# Fitting a nanobody to an S9 peptidase domain

The target is a Bacteroidales protein containing a peptidase S9 prolyl oligopeptidase catalytic domain, and the sequence here may cover just one domain of it. The binding site is a largely hydrophobic patch formed by the C-terminal helix and the loops beside it.

Target sequence: MGSSAGGHLAATLSTHHTIQNRPAFQILLYPVISMDTTITHLGSYHQLLGAHPSKALVNLYSNELQVNTQTPPTFITLCHDDKTVSPENSIRYYQALLQNNISAEMHIYPKGGHGFAFNENFKYINPLLTSLKYWLSNTLKNL

Starting nanobody: QVQLQESGGGLVQAGGSLRLSCAASGNPYDLNAMGWYRQAPGKEREFVAAIFGPDFTVYADSVKGRFTISRDNAKNTVYLQMNSLKPEDTAVYYCASLLILYWGQGTQVTVSS

Predicted structure:
Amino acid sequence: MGSSAGGHLAATLSTHHTIQNRPAFQILLYPVISMDTTITHLGSYHQLLGAHPSKALVNLYSNELQVNTQTPPTFITLCHDDKTVSPENSIRYYQALLQNNISAEMHIYPKGGHGFAFNENFKYINPLLTSLKYWLSNTLKNL
Amino acid sequence: QVQLQESGGGLVQAGGSLRLSCAASGNPYDLNAMGWYRQAPGKEREFVAAIFGPDFTVYADSVKGRFTISRDNAKNTVYLQMNSLKPEDTAVYYCASLLILYWGQGTQVTVSS
Repeated sequence: MGSSAGGHLAATLSTHHTIQNRPAFQILLYPVISMDTTITHLGSYHQLLGAHPSKALVNLYSNELQVNTQTPPTFITLCHDDKTVSPENSIRYYQALLQNNISAEMHIYPKGGHGFAFNENFKYINPLLTSLKYWLSNTLKNL
Repeated sequence: QVQLQESGGGLVQAGGSLRLSCAASGNPYDLNAMGWYRQAPGKEREFVAAIFGPDFTVYADSVKGRFTISRDNAKNTVYLQMNSLKPEDTAVYYCASLLILYWGQGTQVTVSS
């Protein structure tokens, strides 16, 4: 499980693993995914890649470009109005998961911004927890 | 690396109760998601219950209302309270770390009719 920039780390582990260290599943909350400067979180980009990374390095750490058939089952949630991490990060990752036939579930809520997590004041906390519980119940059966 | 040791299994009459314990050691982050699975002879391993963080729990339909998963963070121990036991609950019960998948050795639970 990973949120924000920790979501990029979780997705990197999910796309760059070996068989022995493959995560069984991943849960991503408003994640940074891409190092494409048009959609990335620039703070995360600079922290990971420095000021002038090569195009090859940008592609290697743009996790939407690194999904493969060994990428684990994935749950993603975010809000439409996230101004800190563009929703395009999650959308591109979901499209890559779909193209690779990876089991994936994504929930986009209209409002909540960035960093809503499992805060009980989040307007959609109950639908989020219900969906996550069902997804986990089905996913954990296949371990 | 994670190490898991189950205890508390045994023989019990139908309708009875048992509490399984899973003592865990390792990176606390890797222990944030813990679960119980079971395997009866000749059957596939099946999911029983999981706990994420302090109190987010998930149960298989076959055990909802009868089994309760909990944890004691001070002891790094996860529990499975099993009530209203049935003969079909007979299995080897395995504790698991779910973020980096590790299995315990298993503890036998036998429910006699």

Everything said here about binding, structures and outcomes alike, comes from computer prediction and not from measurement. Residues are numbered sequentially along each chain, not by an antibody scheme.

At the start, the nanobody's CDR2 lies against the target helix from L129 to L140. Framework residues Y37 and F47 meet target L140, and CDR3 reaches target F25. Each mutant is compared with the parent sequence, meaning the best design so far. Mutations always refer to the nanobody.

## The CDR loops around target F25

Y29E+N32Y+I100V alters two CDR1 residues and one in CDR3, none in steady contact with the target. The mutant underperforms badly in silico and has no reliable binding pose. The contacts don't explain this, and no single mutation can be blamed.

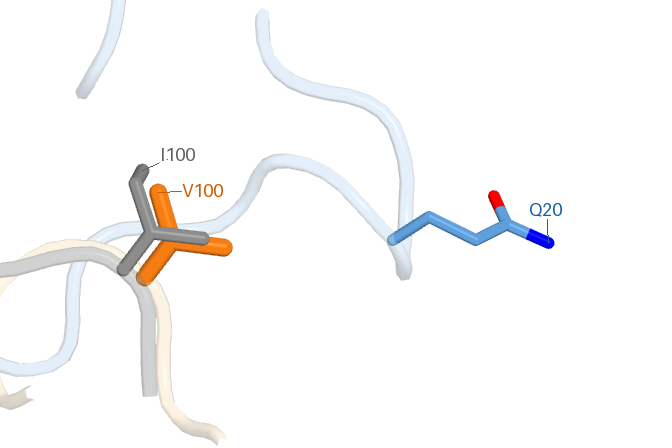
I100V near target Q20, with the old side chain in gray, the new one in orange and target residues in blue. In every panel, a dashed line is a polar contact in that particular model; the discussion ignores those that don't recur across predictions.

F52W+L99W introduces two tryptophans. In CDR2, F52 rests on target F25, L136 and L140, while L99 in CDR3 only grazes target M1, P23 and A24. The pair comes out behind in the prediction, with no dependable placement. One or both large rings may crowd the interface.

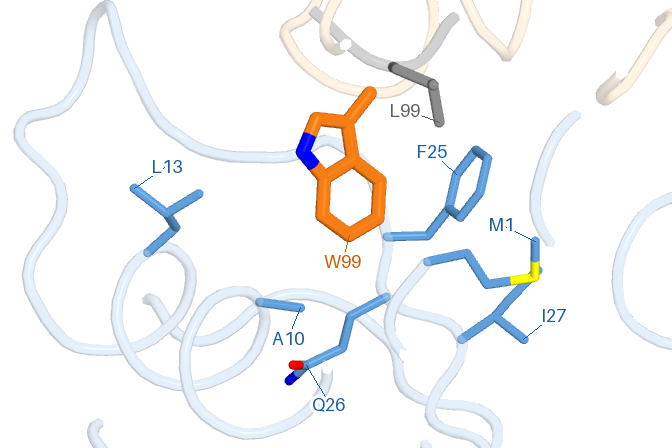
L99W with target M1, A10, L13, F25, Q26 and I27.

F52M+F56Y+T57S stays within CDR2. Besides F52, it replaces F56, which lies along target L129, L132, K133 and L136, and T57, which brushes target K133. This mutant underperforms in silico, and its pose is uncertain. A flexible methionine or an added hydroxyl might suit this greasy surface poorly, but their effects can't be separated.

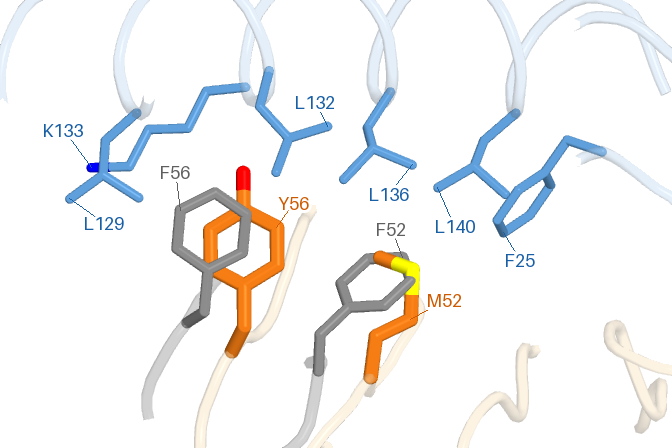
F56Y and F52M with target F25, L129, L132, K133, L136 and L140.

Y29F+F52L changes a CDR1 residue with no steady partner and removes the ring that meets target F25, L136 and L140. The prediction puts it level with the parent sequence, which is kept. L52 holds F25 and L136 but lets go of L140, and F29 picks up target L13. Position 52 apparently need not be aromatic, although the new CDR1 contact could be offsetting a loss.

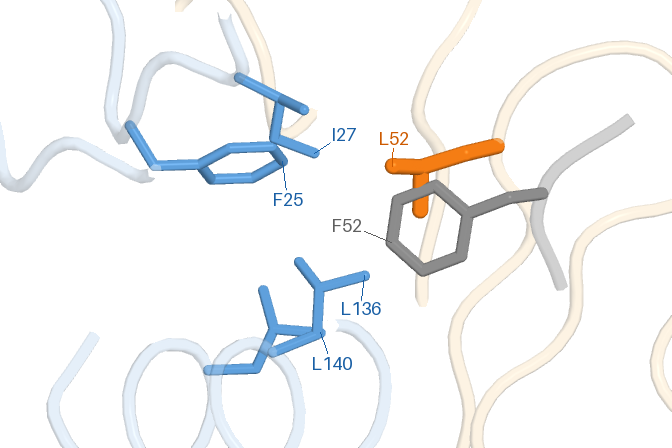
F52L with target F25, I27, L136 and L140.

## CDR2 on the helix, CDR3 beside it

F56I acts alone on the ring that spans target L129, L132, K133 and L136. It outperforms in silico and becomes the parent sequence. I56 keeps K133, gives up the leucine contacts in this model and reaches target F118. A compact, branched side chain probably fits better between that ring and the hydrocarbon stem of the lysine. Fit seems to matter more here than the number of neighbors.

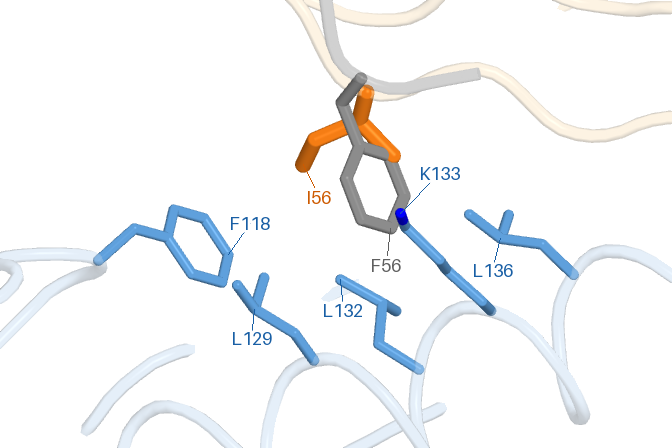
F56I with target F118, L129, L132, K133 and L136.

L98W+L99E moves to CDR3. L98 nestles against target F25 and L140, and in the current parent sequence L99 touches F25 and forms a backbone hydrogen bond with target A24. The mutant comes out far behind, with no trustworthy pose. Tryptophan may be too big, or glutamate may put a charge where water cannot easily reach it.

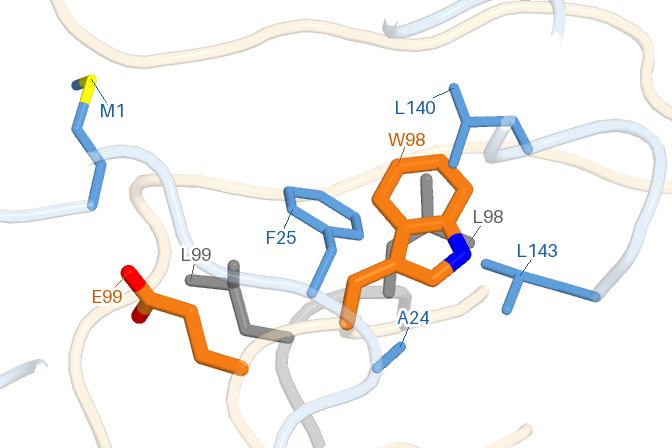
L98W and L99E with target M1, A24, F25, L140 and L143.

L98F puts a smaller ring in place of the same leucine, between target F25 and L140. The result is about even, and the parent sequence stays. F98 retains both partners and adds target L143, while neighboring L99 slips off F25. The gain and the loss may cancel.

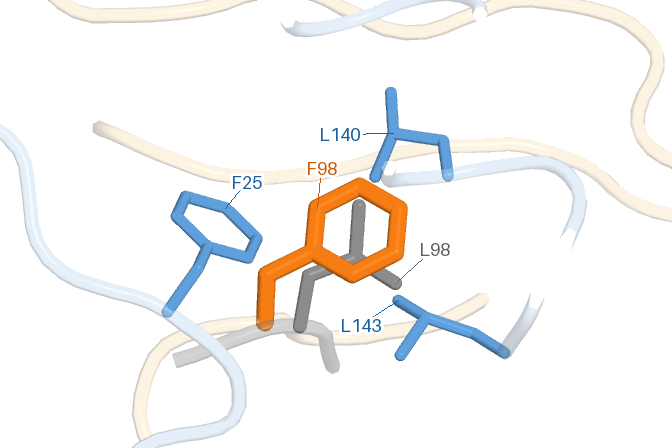
L98F with target F25, L140 and L143.

V58T+I100V changes a CDR2 valine seated on target L136 and S137, and a CDR3 isoleucine that now leans on target N21 and P23. It underperforms by a wide margin, and no clear pose emerges. Threonine has valine's shape but swaps a methyl for a hydroxyl, which could be costly beside L136. However, I100V also appeared in the first mutant, so it is just as much a suspect.

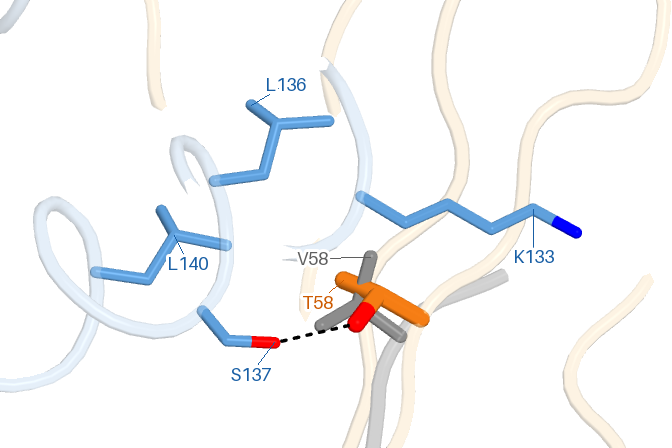
V58T with target K133, L136, S137 and L140.

F52Y+L98N adds polar groups at two positions that both touch target F25 and L140, with F52 also meeting L136. The prediction leaves it far behind and cannot place it confidently. Burying a hydroxyl or an amide without a hydrogen-bond partner is expensive, which may be the trouble at either position.

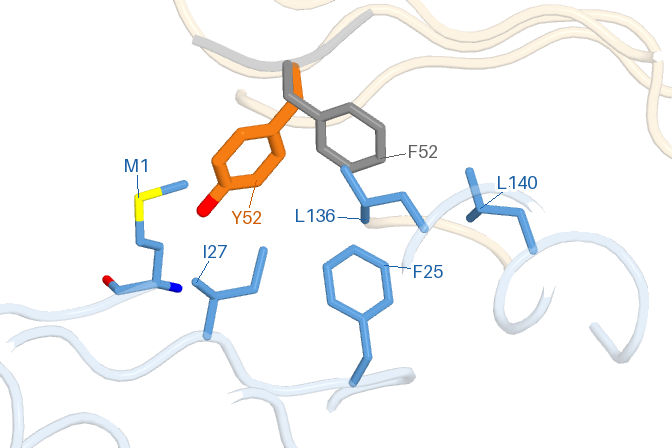
F52Y, overlaid on the parent sequence's pose, with target M1, F25, I27, L136 and L140.

## The hydrophobic center and its rim

Y59N replaces a CDR2 tyrosine that only skims target S137. It makes essentially no difference in silico and is not carried forward. N59 skims the same serine, suggesting that this side chain contributes little to the interface.

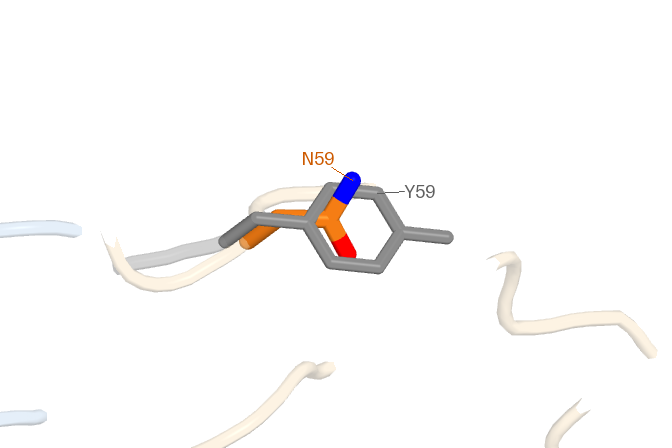
Y59N, with no target residue close enough to show.

F52V+Y59I+L98F combines that rim position with two central ones: F52 on target F25, L136 and L140, and L98 on target F25 and L140. The trio comes out ahead in the prediction, and all three mutations enter the parent sequence.

V52 keeps F25 and L136, and I59 has no lasting contact. F98 covers target A24, F25, L140 and L143 and forms a backbone hydrogen bond with A24, while L99 again leaves F25. Since L98F alone was neutral, one plausible reading is that shrinking position 52 makes room for the ring at 98. That pair was never tested without Y59I, so the credit is shared.

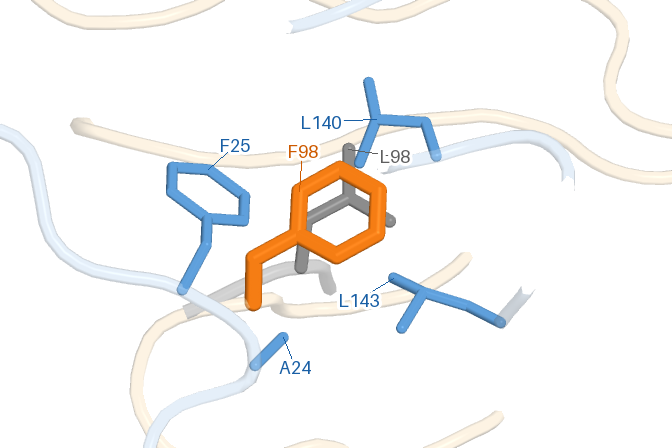
L98F with target A24, F25, L140 and L143.

N32D adds a negative charge at a CDR1 position with no steady target contact. The mutant ties with the parent sequence and is set aside. D32 finds no partner either, so the charge probably stays in solvent.

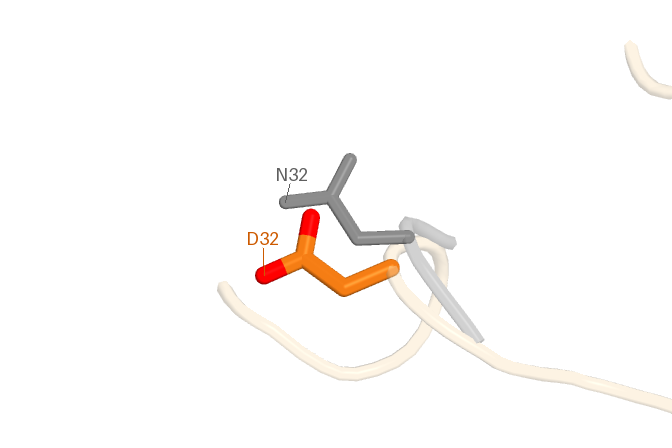
N32D, with no target residue within drawing range.

A33S+L99S installs two serines. A33 in CDR1 lightly touches target F25, and L99 now just brushes target R22, P23 and A24. The pair outperforms in silico and becomes the new parent sequence. S33 has no steady contact and S99 merely grazes P23, but nanobody L101 gains a backbone hydrogen bond with target R22. A small residue at 99 may let CDR3 settle against the target loop, which would also fit the setbacks of the mutants carrying tryptophan or glutamate there. Neither serine was tested alone.

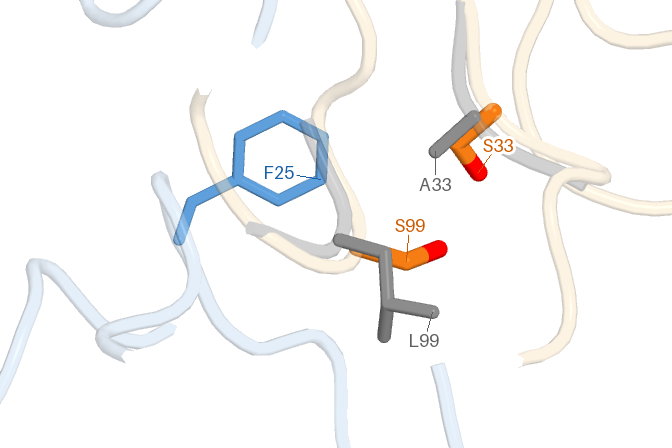
L99S and A33S with target F25.

## The helix face under CDR2

G53K+I56E+V58N brings charged and polar side chains into CDR2. G53 sits at the edge of target M1, I56 now contacts target F118, L129 and K133, and V58 rests on target L136 and S137. The mutant underperforms heavily, without a credible pose. Although glutamate could in principle pair with K133, the loss of two hydrophobic side chains likely outweighs that. Replacing the glycine may also strain the loop.

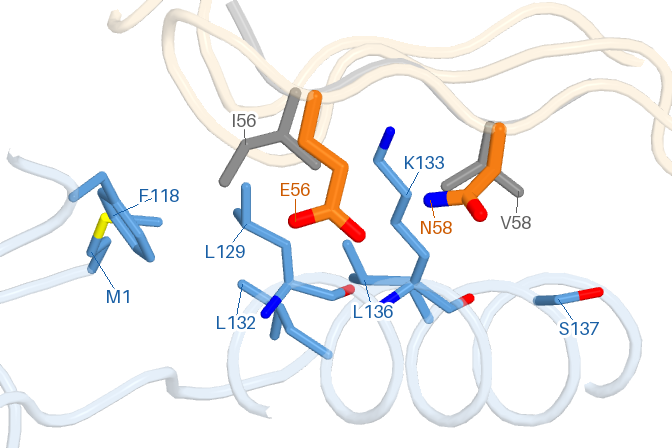
I56E and V58N, overlaid on the parent sequence's pose, with target M1, F118, L129, L132, K133, L136 and S137.

V58W greatly enlarges the valine on target L136 and S137 while keeping it hydrophobic. It comes out far behind in the prediction. W58 lies on target L132, K133 and L136 and no longer meets S137, while I56 loses its hold on target L129 and K133. The big ring seems to displace its neighbor from the helix. Together with the threonine and asparagine mutants, this suggests that position 58 needs to be both small and nonpolar.

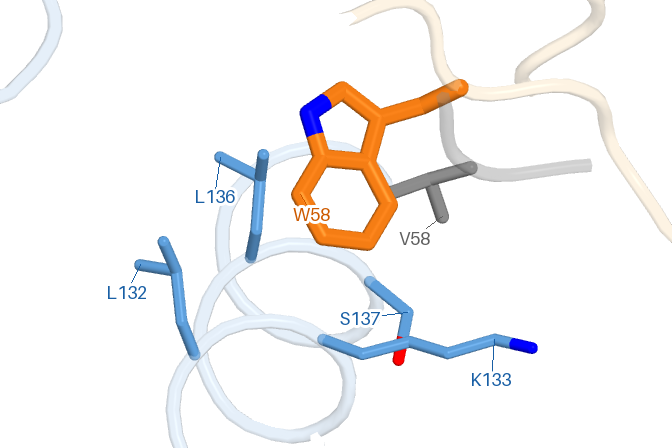
V58W with target L132, K133, L136 and S137.

## The assembled interface

The best design overall carries A33S+F52V+F56I+Y59I+L98F+L99S. It outperforms the starting nanobody by a wide margin in silico, and its interface is predicted with confidence.

Final sequence: QVQLQESGGGLVQAGGSLRLSCAASGNPYDLNSMGWYRQAPGKEREFVAAIVGPDITVIADSVKGRFTISRDNAKNTVYLQMNSLKPEDTAVYYCASFSILYWGQGTQVTVSS

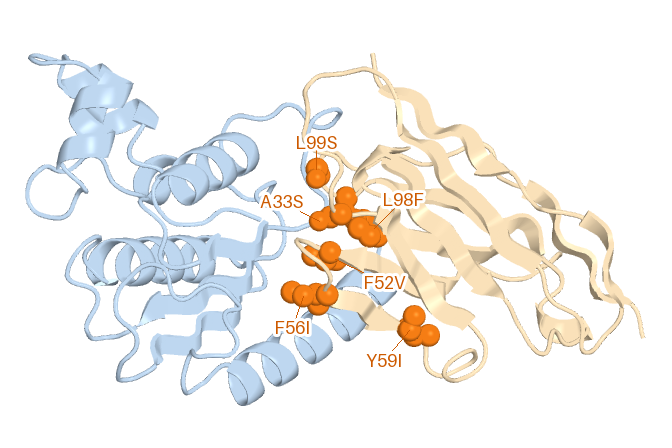
The whole final complex, with the target in pale blue, the nanobody in pale orange and the side chains that differ from the start as orange spheres.

## What this target wants from a binder

The predictions favor compact, branched hydrophobic side chains in CDR2: V52 on target F25 and L136, I56 against target F118, L129 and K133, and V58 on target L136 and S137. P54 adds a contact with target F118. With those in place, a phenylalanine at 98 suits the patch formed by target A24, F25, L140 and L143.

Backbone hydrogen bonds secure the edges in the model. Nanobody F98 and L101 pair with target A24 and R22, alongside a small serine at 99 and with I100 resting on target N21. From the framework, Y37 and R45 bond to the backbone of target L140 and L143, while F47 covers target L140 and K141. These framework residues were never varied.

The clearest thing to avoid is bulk at 58. On weaker evidence from combined mutations, the predictions also disfavor polar or charged groups at 52, 56, 58 and 98, tryptophan at 52, 98 or 99, glutamate at 99, and shortening I100. Position 59 appears more forgiving, and 32 accepts an aspartate. Overall, they favor nonpolar side chains sized to leave room for one another.